# Point Edits to a Nanobody Against a RelE Family Toxin

The target was a type II toxin-antitoxin system RelE family toxin from Burkholderiales.

Target sequence: MTNQALKACKTLDAKQYRQVVSAILGLLTNPEPHDSQLMRGASRGERRLDVGEYRVIYAIAGETVEILVVGKRNGDEVYKIWERMS

Starting nanobody, with residues numbered sequentially along the chain: EVQLVESGGGLVQPGGSLRLSCAASGRTGYILVMGWFRQAPGQEREFVALIGLYRGETDYSDSAKGRFTISRDNAKNTVYLQMNSLKPEDTGVYFCAAVFSLPVLQVYWGQGTQVTVSS

Structure prediction before any mutation:
Amino acid sequence: MTNQALKACKTLDAKQYRQVVSAILGLLTNPEPHDSQLMRGASRGERRLDVGEYRVIYAIAGETVEILVVGKRNGDEVYKIWERMS
Amino acid sequence: EVQLVESGGGLVQPGGSLRLSCAASGRTGYILVMGWFRQAPGQEREFVALIGLYRGETDYSDSAKGRFTISRDNAKNTVYLQMNSLKPEDTGVYFCAAVFSLPVLQVYWGQGTQVTVSS
Repeated sequence: MTNQALKACKTLDAKQYRQVVSAILGLLTNPEPHDSQLMRGASRGERRLDVGEYRVIYAIAGETVEILVVGKRNGDEVYKIWERMS
Repeated sequence: EVQLVESGGGLVQPGGSLRLSCAASGRTGYILVMGWFRQAPGQEREFVALIGLYRGETDYSDSAKGRFTISRDNAKNTVYLQMNSLKPEDTGVYFCAAVFSLPVLQVYWGQGTQVTVSS
């Protein structure tokens, strides 16, 4: 599912896109911002970050960050997507 | 195999201009966003500007607004930072950053280019 996050970002409106993209880039300077949380059941230390109505699931990989899932914060949709990738 | 290569740094007098370039090479796939950060000695890296390569959305830090312009050339996977009215406070190492789609959606830094604003 290498392209799930990319496809989700392409569906965002301009404001949501700026918010999500700015948050993703911000992870380079602070990969564990105060409002991020460790994912339950994470085997690789995956974290989640909420950005407006969206949730970003990512992993810290050395000096870079891998963006695994981007989706709306409704129910457990993002969690289920992440579980299918694990 | 994927690289970001910055260029265009140098020594410039206060009030001068520089144009930085950042070229993405390798098997990047789709580039979601590119941007610039900077780091002065003894300081943390700070955001300067970004451009979304799908829709061309831009954002700037307060210190960059009105003086710096980010632009892109999608055919070359290259972004530019035009820096005008440079001040000594702008001195630092300028890093390109990008989010690429391959092999997964991932964030990368370049090596940095030195910008020095001094009389």

All structures and outcomes described here were computed, not measured: the effects were read from predicted structures and judged at the binding interface.

## Trial 1: L32F

Our model suggested that L32F hinders recognition of the target, relative to the parent sequence, meaning the best design to date (here the starting nanobody). Leu32 lies in CDR1, the first of the nanobody's three binding loops. In the parent it rested against the target's Cys9, Tyr17 and Val21, and its backbone hydrogen-bonded to Tyr17. The position of Phe32 could not be predicted with confidence, so its own contacts are unknown. Phenylalanine is also nonpolar but bulkier, and may have been too large for the space leucine filled. The parent sequence was kept.

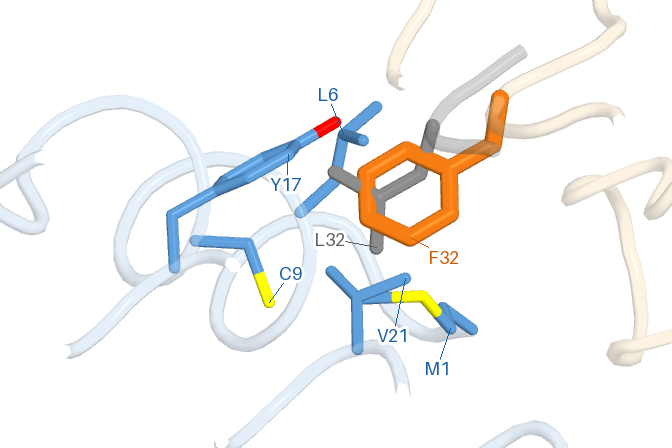
Close-up of L32F, with the old side chain in gray, the new one in orange and target residues Met1, Leu6, Cys9, Tyr17 and Val21 in blue. These views use one predicted model apiece and draw its polar contacts as dashes; only those that persist from model to model count as bonds in the text.

## Trial 2: V107E

V107E probably impairs binding, according to the prediction. Val107 sits in CDR3, the third binding loop. Its side chain packed against the target's Leu28, while its backbone hydrogen-bonded to Thr64 and to the backbone of Val65, on a strand of the toxin. No reliable placement was obtained for Glu107, so it is not known whether those backbone bonds survived. Glutamate brings a negative charge to a spot where valine had met a nonpolar leucine, and the cost of placing charge there is a likely reason for the decline. The edit was not carried forward.

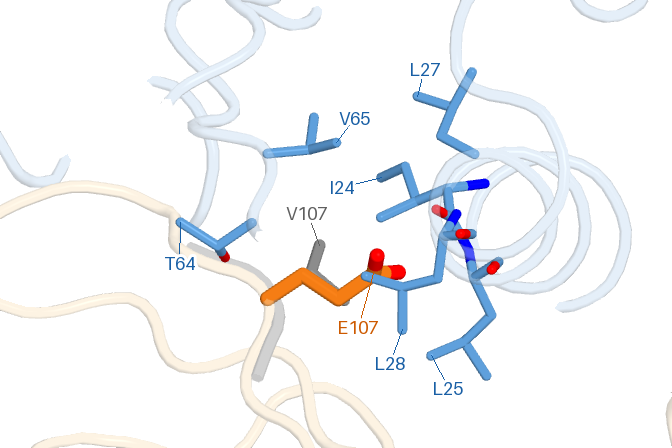
Close-up of V107E, with the variant laid onto the earlier design's pose, near target residues Leu25, Leu28, Thr64 and Val65.

## Trial 3: P103V

P103V was, by prediction, a loss for binding. Pro103 is also in CDR3, but it made only a marginal approach to the target's Thr2 and formed no substantial contact. Val103 could not be placed with confidence. The contacts therefore do not explain the result: there was little at this position to lose, and nothing visible was gained. The outcome shows only that a residue with almost no direct contact can still matter to the prediction. Proline stayed in the parent sequence.

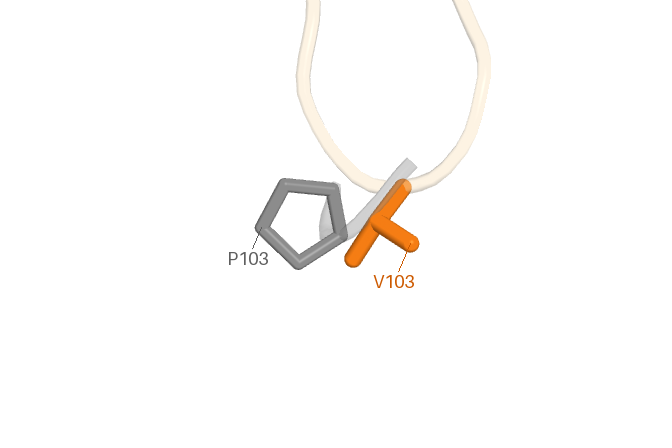
Close-up of P103V, where no target residue is close enough to be drawn.

## Trial 4: V33K

Once V33K was in the sequence, predicted affinity was lower than the parent's. Val33, in CDR1, packed against Val21 and Leu25 on the helical part of the target. Both are nonpolar, and valine offered them a compact nonpolar partner. Lysine is longer and positively charged, and its side chain had no dependable predicted position. A charged group is poorly suited to surroundings of this kind, which may account for the drop. Val33 was retained.

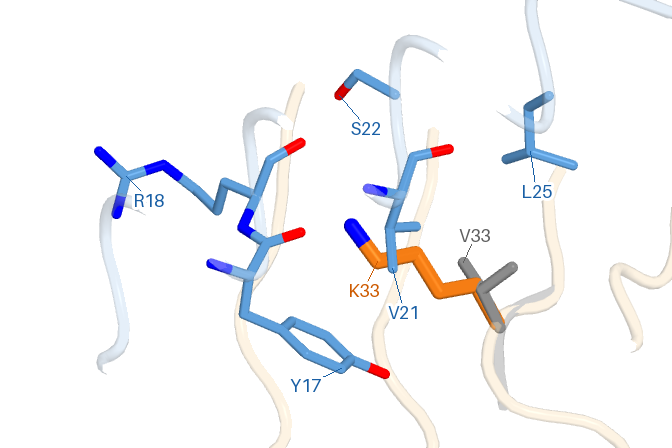
Close-up of V33K, with the variant laid onto the earlier design's pose, near target residues Tyr17, Val21, Ser22 and Leu25.

## Trial 5: L32Q

Scoring L32Q suggested poorer predicted binding to the target. This edit returned to Leu32, still in the parent with its packing against the target's Cys9, Tyr17 and Val21 and its backbone hydrogen bond to Tyr17. Gln32 was not placed confidently. Glutamine is similar to leucine in length but ends in a polar amide, which probably suits the nonpolar part of this site less well. Polarity cannot be the whole story, however, since nonpolar phenylalanine had also been predicted to do worse here. Leu32 was kept.

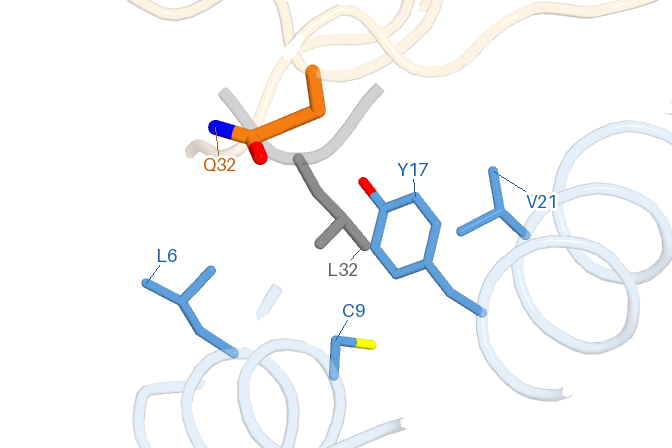
Close-up of L32Q near target residues Leu6, Cys9, Tyr17 and Val21.

## Trial 6: L32V

Our model suggested that L32V hinders recognition of the target. The starting contacts were again those of Leu32 with Cys9, Tyr17 and Val21 of the toxin. Valine keeps the nonpolar character but is smaller, so it may have filled the site less completely. Its predicted position was uncertain, and no particular lost contact can be blamed. With phenylalanine larger and valine smaller, both predicted to be worse, the position appeared sensitive to size as well as polarity. The parent sequence was unchanged.

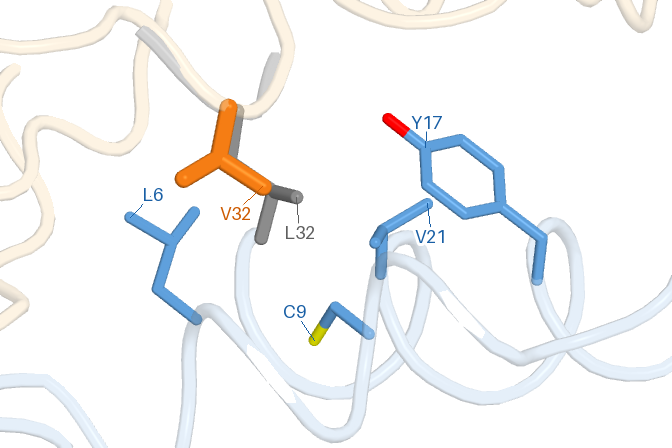
Close-up of L32V near target residues Leu6, Cys9, Tyr17 and Val21.

## Trial 7: L105I

L105I probably impairs binding, on the model's evidence. Leu105, in CDR3, packed against the target's Ala5 and Ile67, and its backbone formed a hydrogen bond with the backbone of Ile67. It thus touched both a helix and a strand of the toxin. Isoleucine has the same number of atoms as leucine and is likewise nonpolar, but it branches closer to the backbone. That difference in shape may matter here, although Ile105 had no confident placement with which to test the idea. Leucine remained at this position.

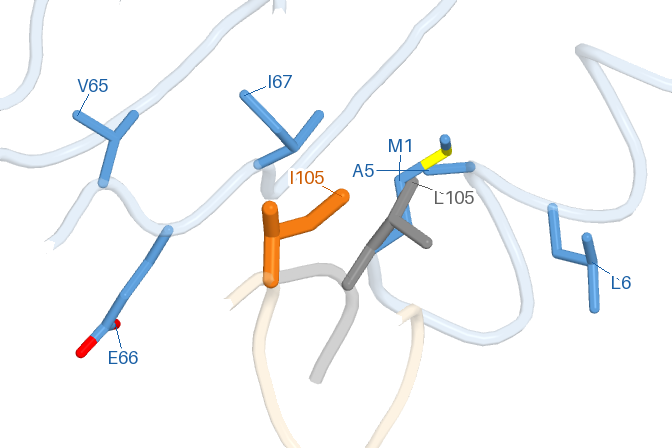
Close-up of L105I near target residues Ala5, Leu6, Val65, Glu66 and Ile67.

## Trial 8: R55N

R55N was a large predicted gain for binding. Arg55 is in CDR2, the second binding loop, where its side chain hydrogen-bonded to the backbone of the target's Lys10 and Leu12. Asn55 gave up those bonds and packed against Tyr17 instead.

Changes also appeared nearby. The binder's Glu57 exchanged simple packing against the target's Arg18 for a salt bridge with it, Asp59 came to pack on the same arginine, and Leu105 added contact with Leu6. One plausible reason for the gain is charge: the edit removed a positive group from beside the positively charged Lys10. R55N was carried forward into a new parent sequence.

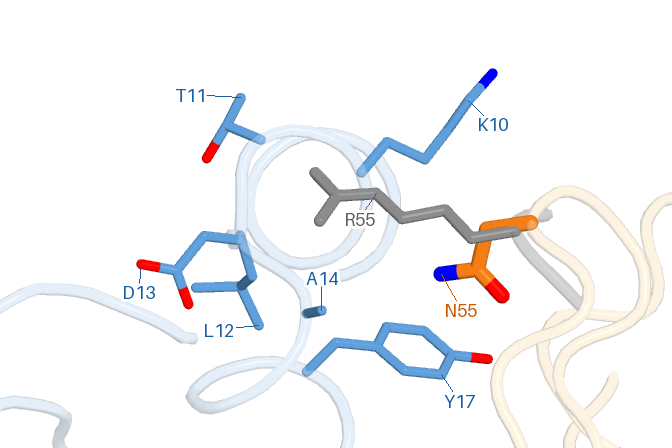
Close-up of R55N near target residues Lys10, Leu12, Ala14 and Tyr17.

## Trial 9: Q106K

Once Q106K was in the sequence, predicted affinity was about unchanged. Gln106, in CDR3, packed against the target's Glu66. Lys106 kept that packing and added a salt bridge with the same glutamate, pairing opposite charges. The new bond is chemically sensible, yet it brought no clear predicted advantage. Salt bridges at a surface often repay little, because both charged groups must give up some of their contact with water, and that may have been so here. The edit was not adopted, and Gln106 stayed in the parent.

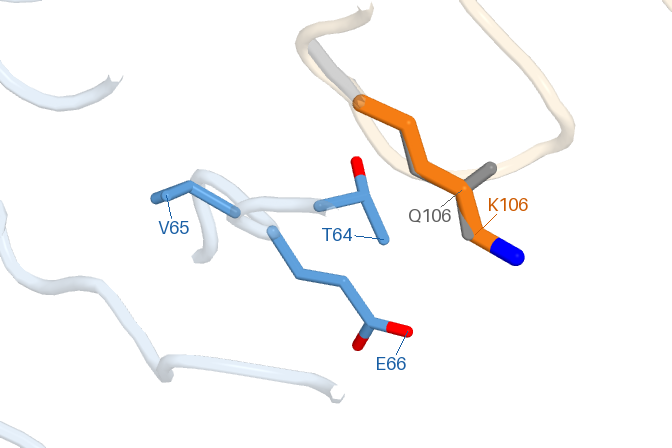
Close-up of Q106K near target residues Thr64, Val65 and Glu66.

## Trial 10: L105I

Scoring L105I suggested far poorer predicted binding to the target. The edit was the same as before, but the parent now carried R55N, and Leu105 packed against Leu6 as well as Ala5 and Ile67 while keeping its backbone bond with Ile67. Ile105 again lacked a confident position. The decline was larger than in the original background, perhaps because leucine's shape was now serving a fuller set of nonpolar neighbors. Leu105 was retained.

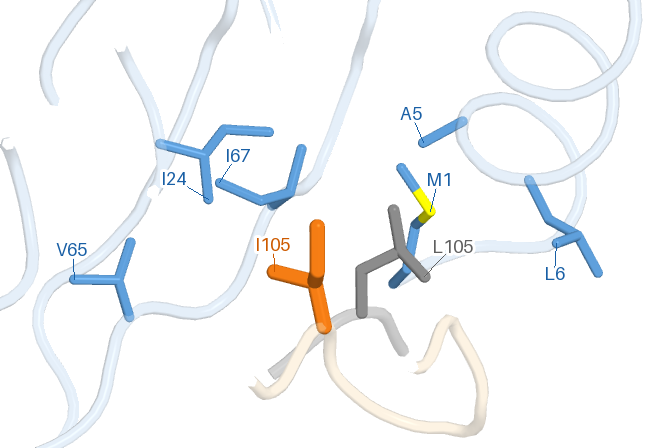
Close-up of L105I, in the background carrying R55N, near target residues Ala5, Leu6, Val65 and Ile67.

## Trial 11: L32I

Our model suggested that L32I strongly hinders recognition of the target. Leu32 still packed against Cys9, Tyr17 and Val21, with its backbone bonded to Tyr17. Isoleucine matches leucine in size and polarity, so neither property can explain this result. What differs is the branching of the side chain, and the site may depend on leucine's particular shape. The inference is tentative, since Ile32 could not be placed reliably. The parent sequence, with Leu32, was kept.

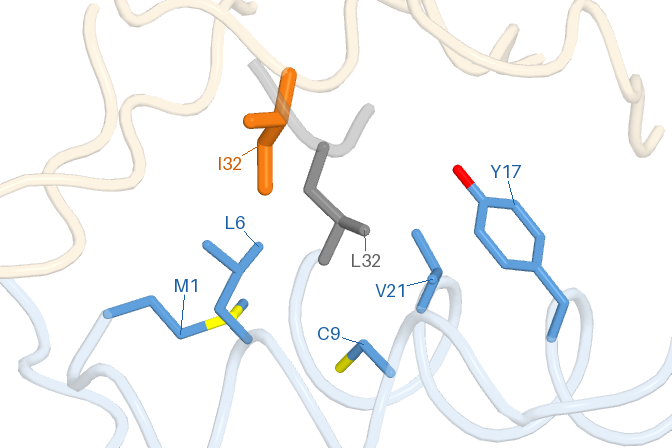
Close-up of L32I near target residues Leu6, Cys9, Tyr17 and Val21.

## Trial 12: V107A

V107A probably improves binding, by a clear margin in the prediction. In this parent, Val107 packed against the target's Leu25, Leu28 and Val65, and its backbone bonded to Thr64 and Val65. Ala107 kept both backbone bonds and the contact with Leu28, but lost the packing on Leu25 and Val65. Elsewhere, the binder's Tyr54 no longer packed on Lys10.

Fewer contacts do not in themselves explain a gain. Alanine is smaller while still nonpolar, and may have eased crowding beside the strand. The edit joined R55N in the parent sequence.

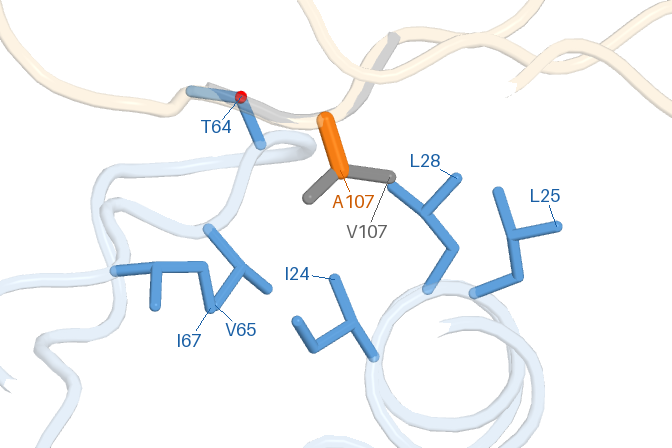
Close-up of V107A near target residues Leu25, Leu28, Thr64 and Val65.

## Trial 13: L105I

L105I was a heavy predicted loss for binding in the parent carrying both R55N and V107A. This time Ile105 was placed, and it reproduced leucine's listed contacts: packing against Ala5, Leu6 and Ile67, and the backbone bond with Ile67.

The differences lay elsewhere. Leu32 gained contact with the target's Leu6, and Tyr54 with Lys10 and Tyr17, while Leu50 lost Val21 and Glu57 lost its packing on Tyr17. These mixed shifts do not clearly account for so large a drop. Leucine stayed.

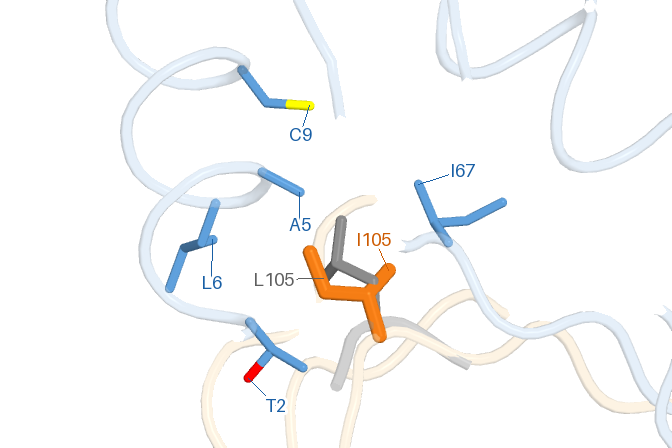
Close-up of L105I, in the background carrying R55N and V107A, near target residues Ala5, Leu6, Cys9 and Ile67.

## Trial 14: L102G

Once L102G was in the sequence, predicted affinity was about unchanged. Leu102, in CDR3, had no lasting contact with the target. Gly102 formed a backbone hydrogen bond to Asn3, in a loop of the toxin. Val104 also gained a backbone bond to Asn3 and packing on Leu68, and Leu32 packed on Tyr17. Removing a side chain that touched nothing plausibly cost little, but the contacts do not show why the additions failed to help. The edit was not carried forward.

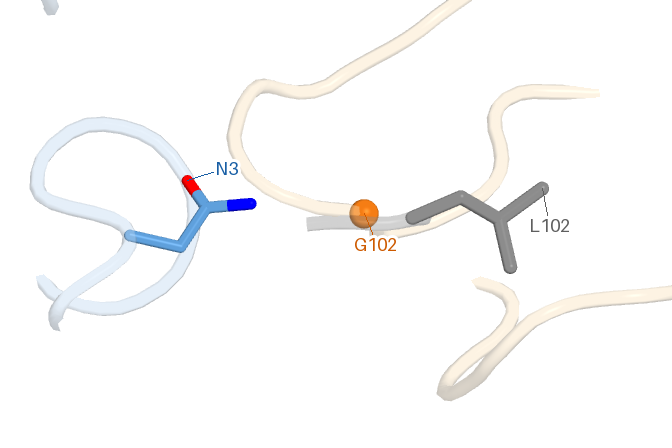
Close-up of L102G near target residue Asn3.

## Trial 15: E57D

Scoring E57D suggested far poorer predicted binding to the target. Glu57, in CDR2, packed against Ala14 and Tyr17 and formed a salt bridge with the target's Arg18. Asp57 carries the same negative charge on a shorter side chain, and it made only slight contact with all three residues. The likely reason is reach: the charge was right for Arg18 but no longer close enough to pair with it. Tyr54 regained packing on Lys10, without offsetting the predicted loss. Glu57 was kept.

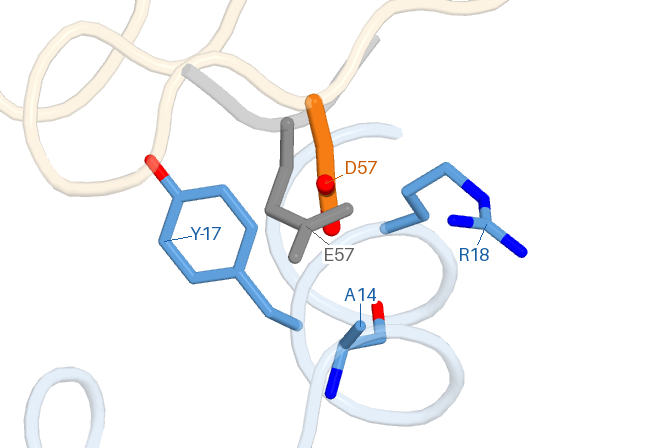
Close-up of E57D near target residues Ala14, Tyr17 and Arg18.

## Trial 16: Q106K

Our model suggested that Q106K does not appreciably affect recognition of the target. In this parent, Gln106 hydrogen-bonded to Thr64 and packed against both Thr64 and Glu66. Lys106 lost the contacts with Thr64, kept its packing on Glu66 and formed a salt bridge there. One favorable polar interaction seems to have been traded for another, which would fit the even result. Glutamine remained in the parent.

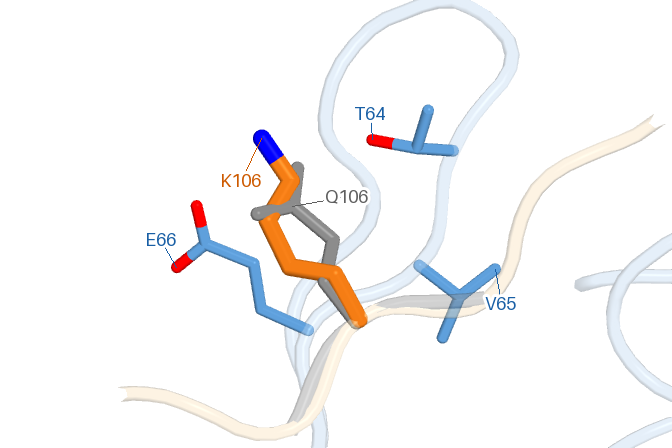
Close-up of Q106K, in the background carrying R55N and V107A, near target residues Thr64, Val65 and Glu66.

## Trial 17: L50G

L50G probably impairs binding severely, in the model's estimate. Leu50, in CDR2, packed against Val21, Ser22 and Leu25 on the target's helical surface. Glycine has no side chain beyond a hydrogen atom, and Gly50 held no lasting contact with the toxin. Leu32 gained packing on Tyr17, and Tyr54 on Lys10 and Tyr17, but these did not make up the difference. The loss of nonpolar bulk is the probable cause. Leu50 was retained.

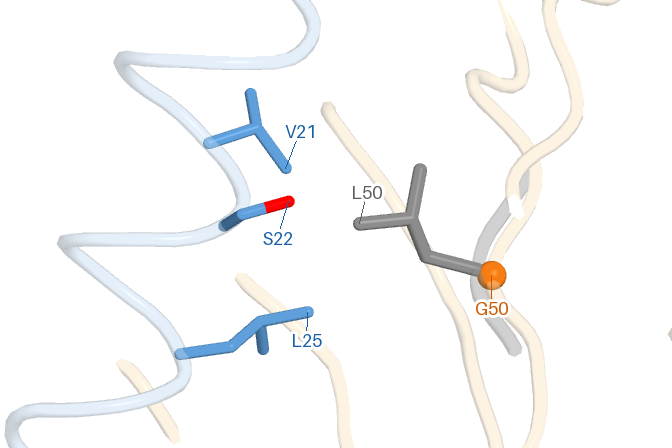
Close-up of L50G near target residues Val21, Ser22 and Leu25.

## Trial 18: G52K

G52K was a predicted loss for binding. Gly52, in CDR2, came only marginally near the target's Tyr17, whereas Lys52 packed on it. Tyr30 also gained a hydrogen bond to Lys10, and Leu32 gained packing on Leu6.

Against this, Leu32 lost its backbone bond to Tyr17 and its packing on Val21, and Val33 shifted from Leu25 to Tyr17. The larger side chain may have disturbed contacts made by its CDR1 neighbors. Gly52 was kept.

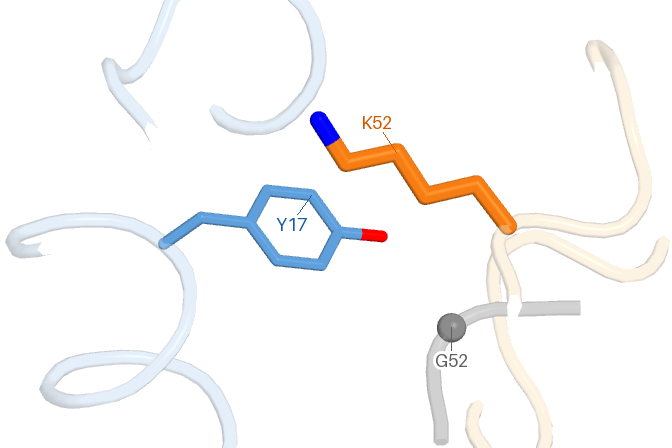
Close-up of G52K near target residue Tyr17.

## The Final Design

The overall best was the parent carrying R55N and V107A, predicted to be far better than the starting nanobody.

Final sequence: EVQLVESGGGLVQPGGSLRLSCAASGRTGYILVMGWFRQAPGQEREFVALIGLYNGETDYSDSAKGRFTISRDNAKNTVYLQMNSLKPEDTGVYFCAAVFSLPVLQAYWGQGTQVTVSS

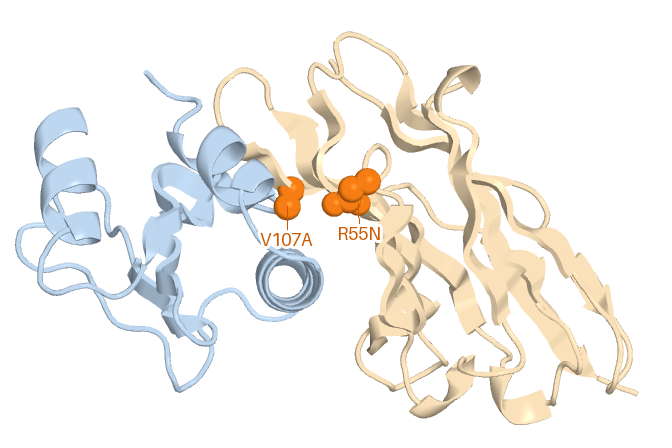
The whole final complex, with the target in pale blue, the binder in pale orange and the side chains that differ from the start shown as orange spheres.

## What This Target Wants from a Binder

The predictions favor a nonpolar core set against the toxin's helical surface. Leu32, Val33 and Leu50 carry much of it, meeting Cys9, Val21 and Leu25. Position 32 favored leucine over every alternative tried, whether larger, smaller, polar or merely branched differently. Lysine at 33 and glycine at 50 were also disfavored, so charge and missing bulk are best avoided there.

Along the strand, position 105 favored leucine over isoleucine in every background, even when the contacts looked the same. Position 107 favored small, nonpolar alanine over valine, and glutamate was disfavored. Position 106 tolerated either glutamine or lysine.

In CDR2, the predictions favor asparagine over arginine at 55, and glutamate at 57, long enough to pair with the target's Arg18. Gly52 and Pro103 are better left alone, though the reason at 103 is unclear. Position 102 accepted glycine without evident cost. Tyr30, Phe37 and Trp109 also contact the target, but they were never varied, so their importance remains untested.